User: How can a small binder grip a site that mixes oily and aromatic side chains, which favor burial, with polar groups that need hydrogen-bond partners once water is displaced? The target is the toxin component of a toxin-antitoxin system from Mobiluncus mulieris.

Target sequence: MSKIIPSAYKHGFTDADILCAWDNYVWQIVEVQEPPKVIRLGYDSKARALEVGGVFDSEDWLIIHAMKARKKYLQQVPMPVRGYLL

Starting 92-residue minibinder: GLRVELDRVPPPIPAGREVLLIRRGLVVPARVLSREVEPDPDDPDAVTVYLEVDSDSPDEAILARAGNASVILLYVDEEGEPSAVQARLLPQ

In silico complex, binder last:
């Protein structure tokens, strides 16, 4: 179960957009292994590419960050998926 | 094959088009077999678009079992630009 905390709303995306991109991610980048902290790259319901950051506490993912995906993360996606991103 | 209902009406995606179906990091390459447009009987200006797709990937079965799940369909449009649309997998 994922929870969205206030910092994730900073860039004005809705609950629905954030959860869509988080659940339907195309790639996941591990930033920290313990506790797990990841950036998921996914598409929201309006086909916008978002980066959504989450940290796993012992029971749940906490979604702490959501914004338009930055190139530095999009460039880390391997083929064939990267060929469909830009 | 899989049947999906698109959440909007993109420019037509013709039969033969290669696409990626994506759900929770699972990437399933597929090809459009057919496109169906169903008018809303209560609003003639509103339509729903359905695609039938097929895949040689064994992971197609994982999507087929998801039932009513949301996926992202990625493709390259007729101008060569990447495009995406959200869709719902329909039960068999």
């Amino acid at each position: 179960m994922s929870k969205i905390i206030p910092s994730a709303y900073k860039h004005g995306f809705t609950d629905a957009d954030i959860l869509c991109a988080w659940d339907n991610y195309v790639w996941q980048i591990v930033e920290v292994q313990e506790p797990p902290k990841v950036i998921r790259l996914g598409y929201d319901s309006k086909a916008r590419a978002l980066e959504v950051g989450g940290v796993f506490d012992s029971e749940d993912w906490l979604i702490i960050h959501a914004m338009k995906a930055r190139k530095k993360y999009l460039q880390q996606v391997p083929m064939p998926v990267r060929g469909y991103l830009l | 094959g899989l049947r999906v209902e698109l959440d909007r009406v993109p420019p037509p995606i013709p039969a033969g088009r290669e696409v990626l179906l994506i759900r929770r990091g699972l990437v399933v390459p597929a090809r459009v077999l057919s496109r169906e447009v169903e008018p809303d009987p209560d609003d003639p200006d509103a339509v729903t678009v359905y695609l039938e797709v097929d895949s040689d990937s064994p992971d197609e079965a994982i999507l087929a079992r998801a039932g009513n799940a949301s996926v992202i369909l990625l493709y390259v449009d007729e101008e060569g630009e990447p495009s995406a649309v959200q869709a719902r997998l329909l039960p068999q």

Advisor: All structures and binding effects here are computed predictions, with no laboratory measurement behind them. Initially, the binder's strands lay nonpolar side chains against target Val26, Tyr43, Val81 and Tyr84, while its loops hydrogen-bond to target Asn24 and Tyr25. Each candidate carries mutations in the parent, the best binder so far.

User: What does p.Ser70Leu with p.Ala84Glu do?

Advisor: Binder Ser70 hydrogen-bonds to target Asn24, and Ala84 rests on target Tyr43. The modelled interface deteriorates, so the parent stays. No reliable pose emerges; a lost hydrogen bond or a charge beside the aromatic ring could be responsible.

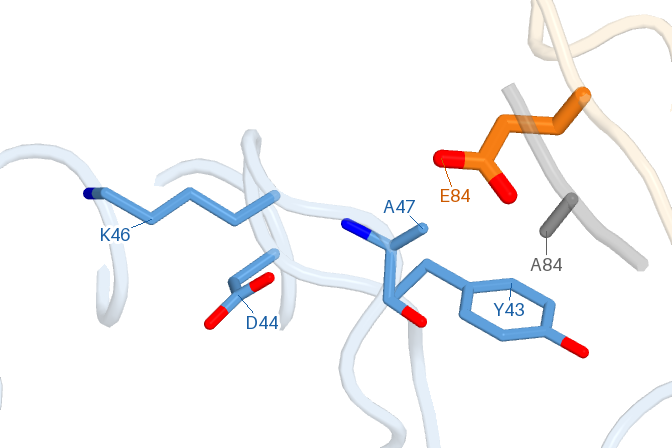
The p.Ala84Glu site, with the old side chain gray, the new one orange, and target Tyr43, Asp44, Lys46 and Ala47 blue. In every panel, a dashed line is a polar contact in that particular model; only those that persist from model to model count as bonds in the text.

User: And p.Ile72Tyr?

Advisor: Binder Ile72, on a strand, lies against target Tyr43. The mutation is predicted to be neutral and is not kept. Tyrosine reaches target Cys20, Asn24, Tyr43 and Asp44, bonding to the Asp44 backbone. However, the binder shifts and loses its Ser70 hydrogen bond and some packing by Pro82 and Ala84, which may cancel the gain.

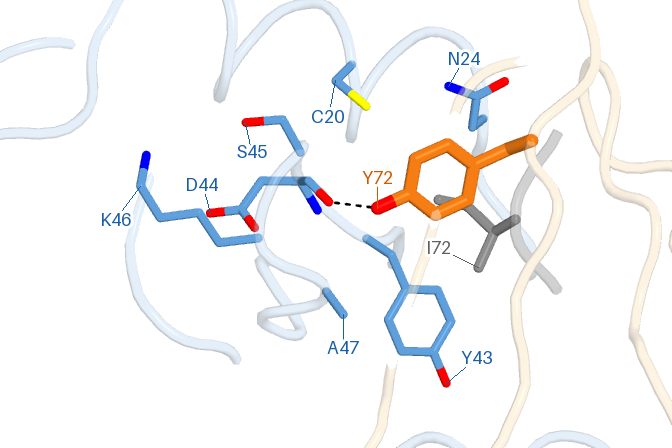
Mutation p.Ile72Tyr with target Cys20, Asn24, Tyr43 and Asp44.

User: What about p.Val27Tyr?

Advisor: Binder Val27, another strand residue, meets Val81 on a target helix. The change is predicted to be deleterious and is dropped. The pose is uncertain, but the ring may be too bulky here.

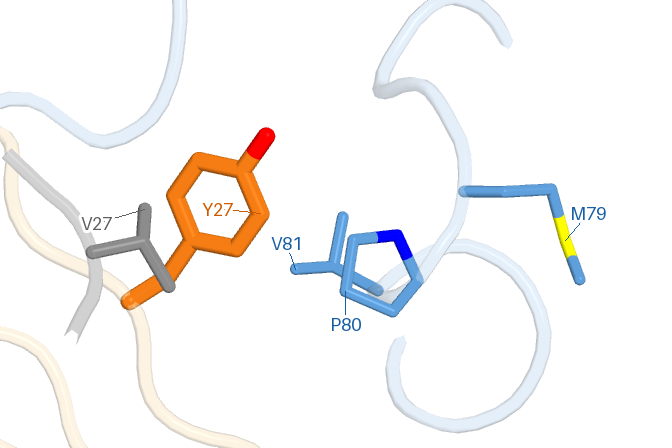
Mutation p.Val27Tyr with target Met79, Pro80 and Val81.

User: And p.Val27Ala, at that same contact with target Val81?

Advisor: The prediction is neutral, and valine stays. A smaller side chain seems tolerable, though there is no dependable pose to show how.

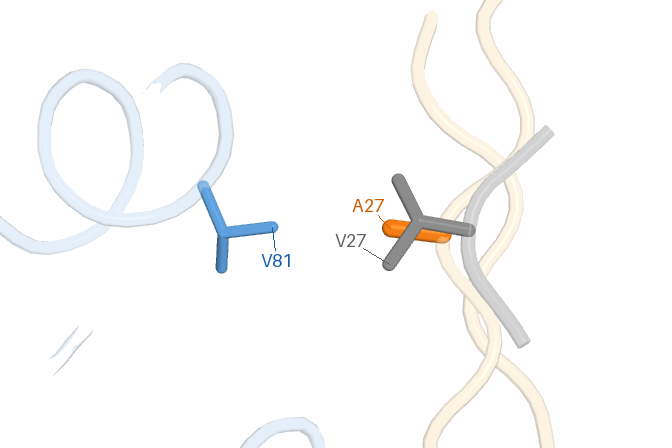
Mutation p.Val27Ala with target Val81.

User: How does p.Ser70Met fare?

Advisor: This replaces the loop serine that bonds to target Asn24. The modelled interface is about as good as before, and the parent stands. Methionine only grazes Asn24, suggesting that the hydrogen bond is dispensable.

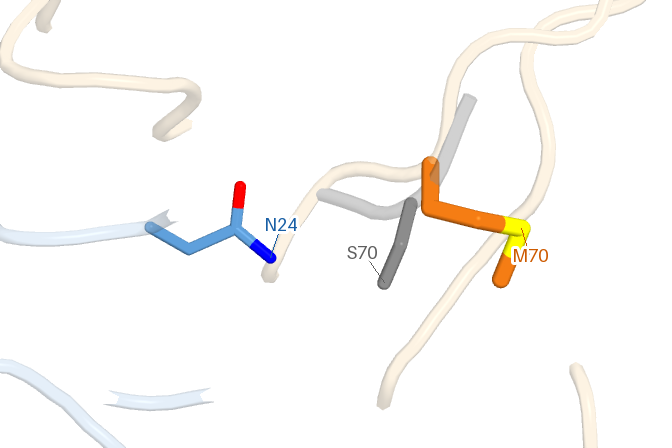
Mutation p.Ser70Met with target Asn24.

User: What happens with p.Gln86Leu?

Advisor: Binder Gln86, on a strand, skims target Cys20, Asp44 and Ser45. The modelled interface improves greatly, and this candidate becomes the parent. Leucine only brushes target Cys20 and Asn24, so contacts hardly explain the gain. Perhaps a nonpolar side chain is cheaper to withdraw from water here than an amide.

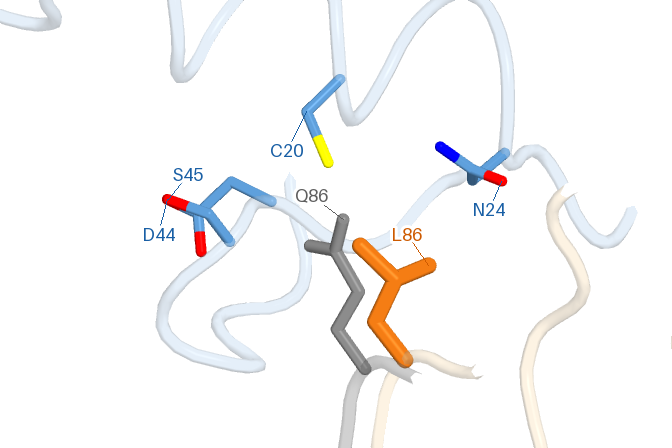
Mutation p.Gln86Leu with target Cys20, Asn24, Asp44 and Ser45.

User: What does p.Val27Gln do?

Advisor: Binder Val27 still sits against target Val81. The mutation is predicted to be deleterious and is discarded. Glutamine keeps that contact and bonds to the backbone of target Val26, but binder Val76 leaves target Tyr84. The new bond apparently cannot pay for accommodating a longer, polar side chain.

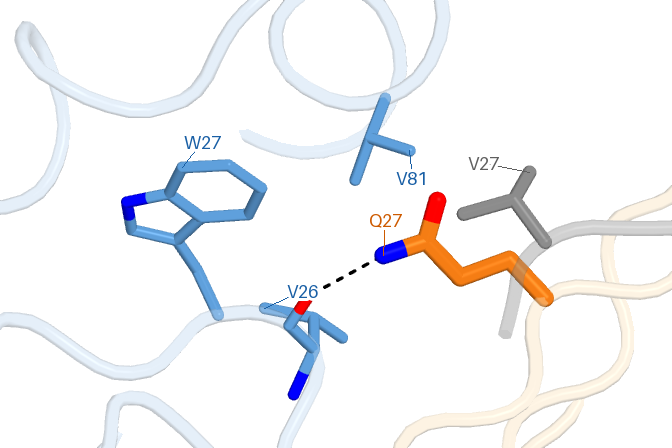
Mutation p.Val27Gln with target Val26, Trp27 and Val81.

User: And p.Leu86Pro?

Advisor: Binder Leu86 lightly touches target Cys20 and Asn24. The modelled interface deteriorates sharply, so leucine remains. Proline lies against target Lys46 and Ala47 instead, while binder Ile72 loses target Asn24 and binder Pro82 loses the target's own Leu86. Lacking a backbone NH, proline probably distorts the strand.

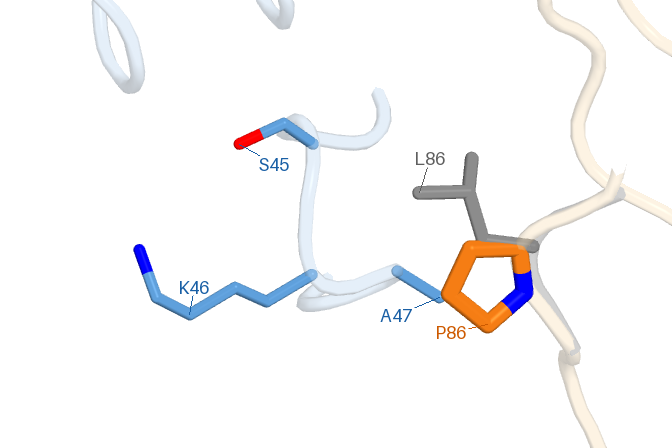
Mutation p.Leu86Pro with target Ser45, Lys46 and Ala47, the old binder overlaid on the new pose.

User: What does p.Ile72Tyr do in this parent?

Advisor: Here binder Ile72 contacts target Asn24 and Tyr43. The mutation is predicted to be beneficial and is carried forward. Tyrosine nestles among target Cys20, Asn24, Tyr25, Val26, Gly42 and Tyr43, hydrogen-bonding to the backbones of Ala21 and Tyr43. Binder Arg24 also gains bonds to the backbones of target Asp23 and Asn24. A ring tipped with a hydroxyl suits a surface offering both packing and backbone partners. Since the same mutation is neutral alongside binder Gln86, its value appears to depend on Leu86.

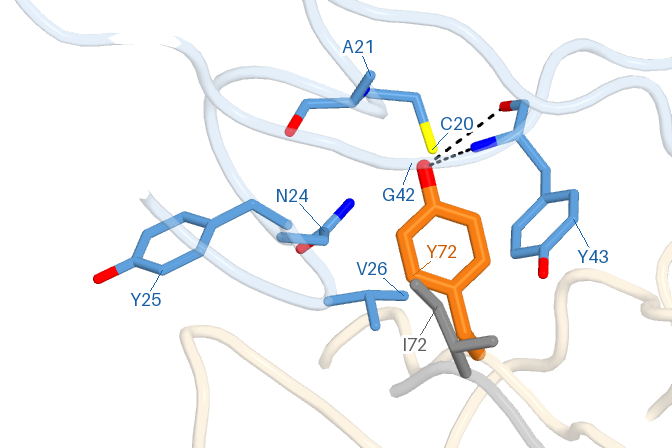
Mutation p.Ile72Tyr with target Cys20, Ala21, Asn24, Tyr25, Val26, Gly42 and Tyr43.

User: How about p.Asp54Glu with p.Val76Met?

Advisor: Both sit on binder strands: Asp54 has no persistent target contact, and Val76 touches target Tyr84. The modelled interface improves, and both mutations join the parent. Glu54 stays unengaged, Met76 lies on Tyr84, and binder Leu20 gains target Pro80, while binder Pro82 loses target Leu85. Flexible methionine may fit the ring better, but neither mutation is tested alone.

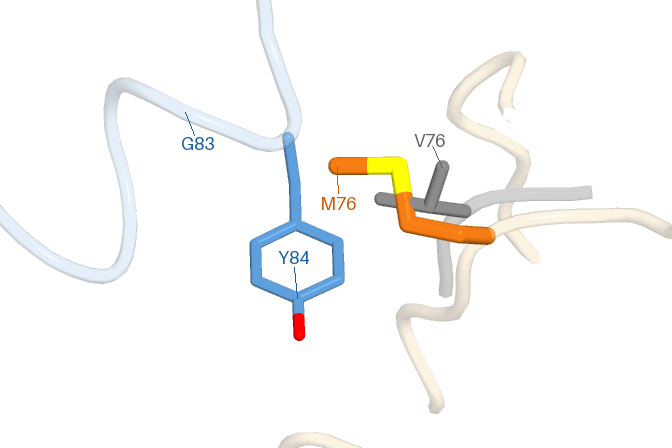
Mutation p.Val76Met with target Gly83 and Tyr84.

User: And p.Leu74Ala?

Advisor: From its strand, binder Leu74 bridges target Tyr43 and Tyr84. The change is predicted to be strongly deleterious and is rejected. Alanine reaches only Tyr84, binder Leu20 loses target Pro80 and Val81, and binder Ile22 also loses Val81. Leucine's bulk likely supports the surrounding hydrophobic cluster.

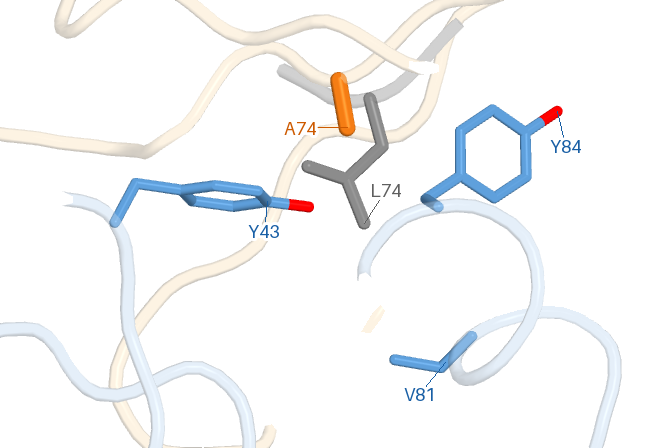
Mutation p.Leu74Ala with target Tyr43, Val81 and Tyr84.

User: What about p.Leu20Asn?

Advisor: Binder Leu20, on a strand, covers Pro80, Val81 and Tyr84 of the target helix. The modelled interface deteriorates severely, and the parent is retained. No trustworthy pose results, but a short amide is plausibly a poor partner for this oily patch.

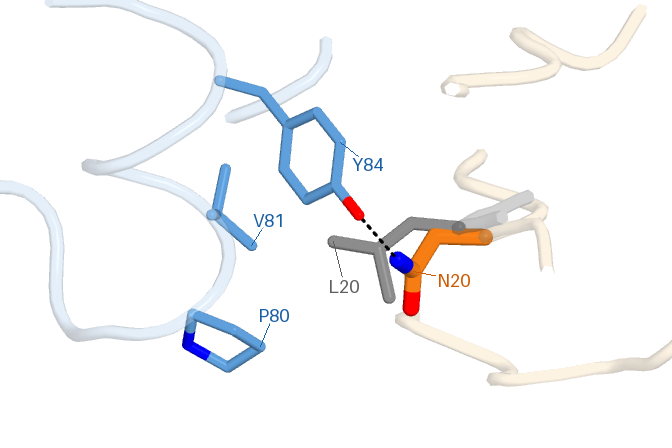
Mutation p.Leu20Asn with target Pro80, Val81 and Tyr84.

User: And p.Leu20Ala, facing the same patch?

Advisor: It too is predicted to be strongly deleterious, with an uncertain pose, so leucine stays. Alanine is nonpolar, which suggests that this position needs size as well as hydrophobicity.

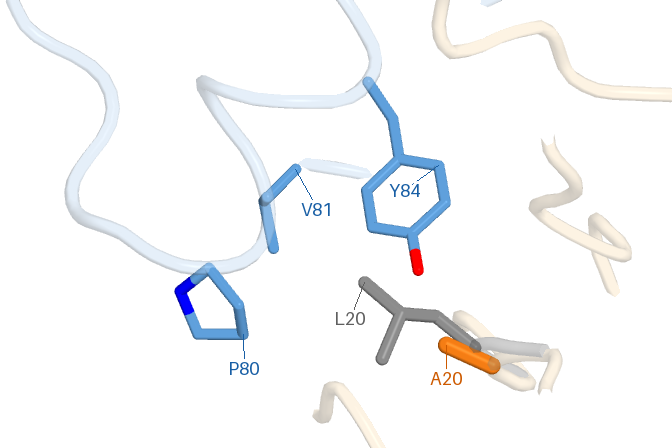
Mutation p.Leu20Ala overlaid on the parent's pose, with target Pro80, Val81 and Tyr84.

User: What if p.Ile22Glu, p.Gly25Ala, p.Ser70Asn and p.Tyr75Leu come together?

Advisor: Binder Ile22 contacts target Val26 and Val81, and Gly25 bonds backbone to backbone with target Tyr25. Binder Ser70 and Tyr75 graze target Asn24 and Tyr84, respectively. The modelled interface deteriorates greatly, and none is kept. The binder cannot be placed confidently. A charge between valines or a less flexible loop could be at fault, but the effects cannot be separated.

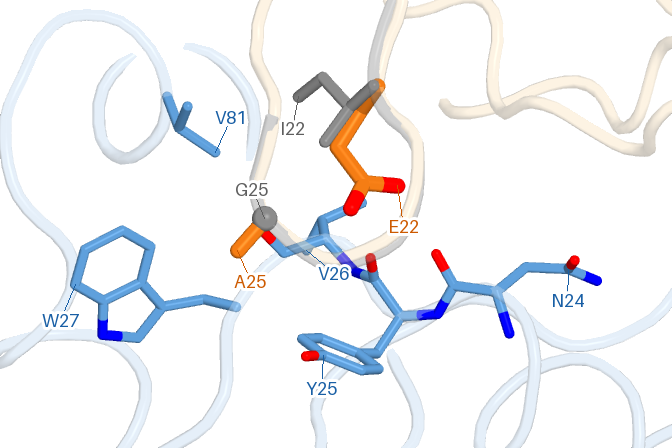
Mutations p.Ile22Glu and p.Gly25Ala overlaid on the parent's pose, with target Tyr25, Val26 and Val81.

User: And p.Arg23Gly with p.Arg24Gln?

Advisor: Binder Arg23 ends a strand and bonds to target Asn24. Arg24, in the following loop, bonds to the backbones of target Asp23, Asn24 and Tyr25, although it lies near the like-charged target Arg40. The pair is predicted to be deleterious and is set aside. Gly23 and Gln24 merely brush target Val26 and Tyr25, respectively. The binder shifts, gaining contacts with target Tyr84 and Ser45 but losing packing on Pro80 and Val81. The lost hydrogen bonds probably outweigh any relief of repulsion.

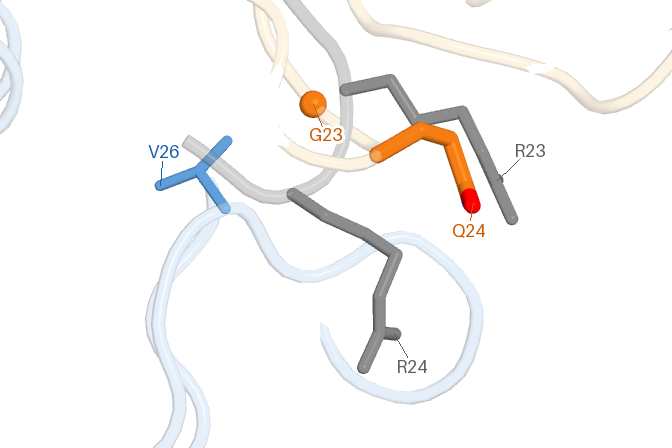
Mutations p.Arg23Gly and p.Arg24Gln with target Val26, the old binder overlaid on the new pose.

User: What about p.Ser34Arg, p.Arg35Gln, p.Ala66Met and p.Val71Pro together?

Advisor: The first two lie on a binder strand and the others in loops, all without lasting target contact. The modelled interface improves, making this candidate the parent. The new residues also stay off the target. Binder Arg23 gains a bond to the target Asp23 backbone and packing on Asn24, and binder Gly25 pairs with the target Val26 backbone. Meanwhile, binder Leu20 loses target Pro80, and Arg24 loses target Asn24. The effect may be indirect, and no single mutation can be credited.

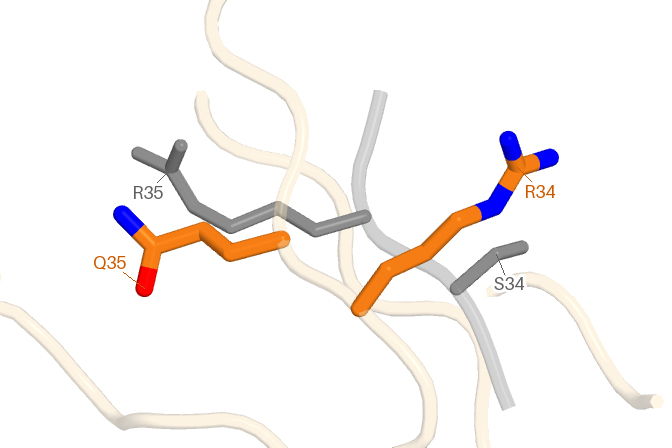
Mutations p.Ser34Arg and p.Arg35Gln, with no target residue near enough to draw.

User: How does p.Leu20Gln fare?

Advisor: Binder Leu20 now rests on target Val81 and Tyr84. The mutation is predicted to be strongly deleterious and is not adopted. Glutamine touches and hydrogen-bonds to Tyr84 but gives up Val81, as does binder Val27, and binder Pro82 loses target Leu85. Like asparagine and alanine, it seems to lack the necessary nonpolar bulk.

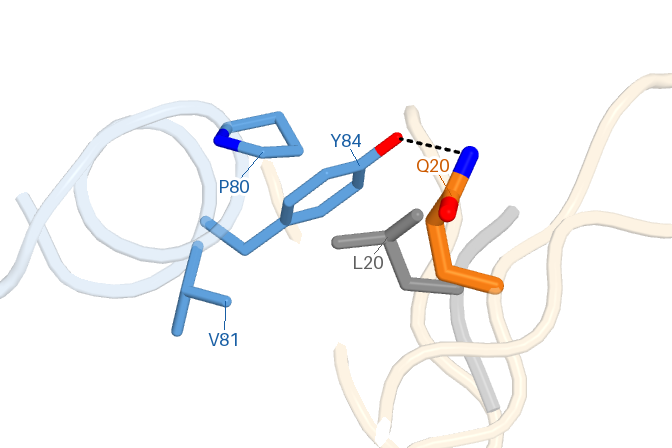
Mutation p.Leu20Gln with target Pro80, Val81 and Tyr84.

User: And p.Tyr75Phe?

Advisor: Binder Tyr75, on a strand, makes only glancing contact with target Tyr84. The prediction is neutral, leaving the parent unchanged. Phenylalanine touches just as lightly, so the hydroxyl seems to contribute little.

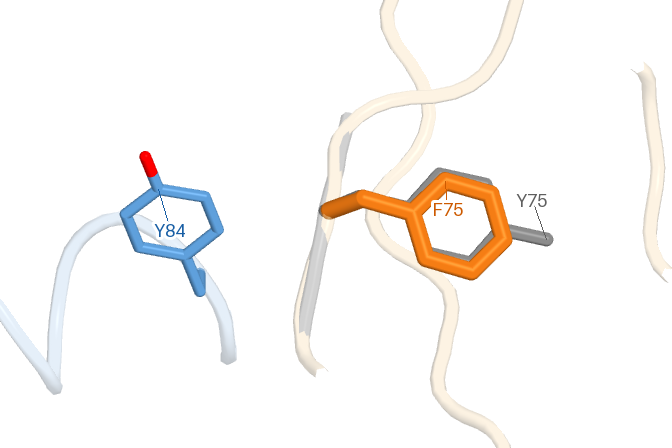
Mutation p.Tyr75Phe with target Tyr84.

User: What does p.Arg23Gln do?

Advisor: Binder Arg23 bonds to the target Asp23 backbone, and both touches and bonds to target Asn24. The modelled interface deteriorates sharply, so arginine stays. Glutamine preserves the Asn24 contacts but loses the Asp23 bond, and binder Pro82 leaves target Leu85. Binder Arg24 is no longer near target Arg40, apparently too little to compensate. Arginine's reach, and perhaps its charge near an aspartate, likely matter.

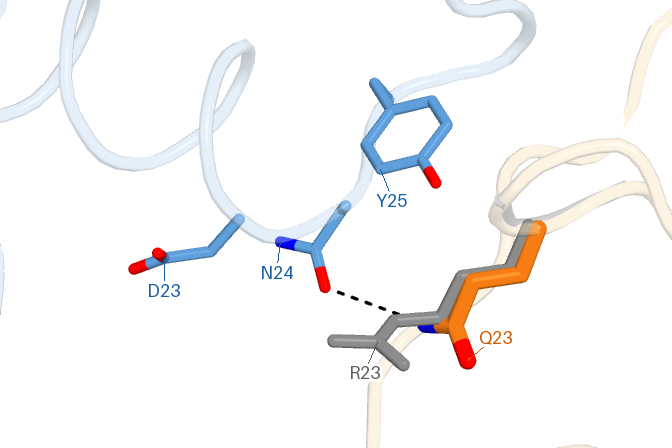
Mutation p.Arg23Gln with target Asp23, Asn24 and Tyr25.

User: Which candidate is best overall?

Advisor: It is the current parent, carrying p.Ser34Arg, p.Arg35Gln, p.Asp54Glu, p.Ala66Met, p.Val71Pro, p.Ile72Tyr, p.Val76Met and p.Gln86Leu. Its interface is confidently modelled and is predicted to be far better than the starting one.

Final sequence: GLRVELDRVPPPIPAGREVLLIRRGLVVPARVLRQEVEPDPDDPDAVTVYLEVESDSPDEAILARMGNASPYLLYMDEEGEPSAVLARLLPQ

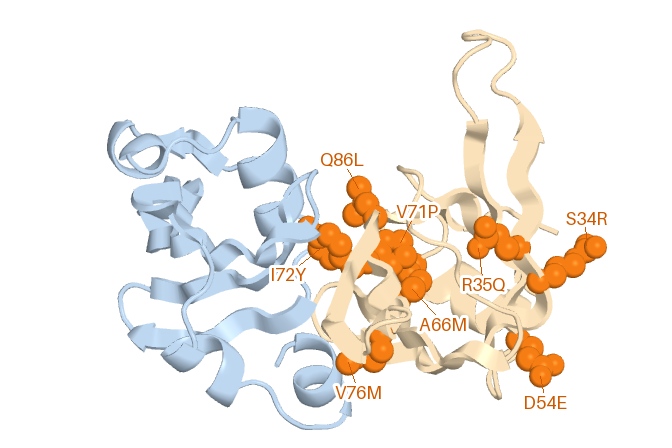
The final complex, with the target pale blue, the binder pale orange, and side chains that differ from the start as orange spheres.

User: What does this target want from a binder?

Advisor: The predictions favor a hydrophobic face over target Tyr43, Val81 and Tyr84. Binder Leu20 and Leu74 carry it and appear to need substantial nonpolar side chains. Ile22, Met76, Pro82 and Ala84 surround them, and position 27 prefers something small and nonpolar. Near target Cys20 and Asn24, the favored pairing is binder Leu86 with Tyr72, which supplies both packing and hydrogen bonding. Along target Asp23 to Val26, the predictions favor the hydrogen bonds of binder Arg23, Arg24 and Gly25, with the clearest evidence for arginine at 23.

They disfavor alanine at binder positions 20 and 74, amides at 20, 23 and 27, tyrosine at 27, and proline at 86. On the oily patch, an added hydrogen bond is not predicted to make up for lost packing.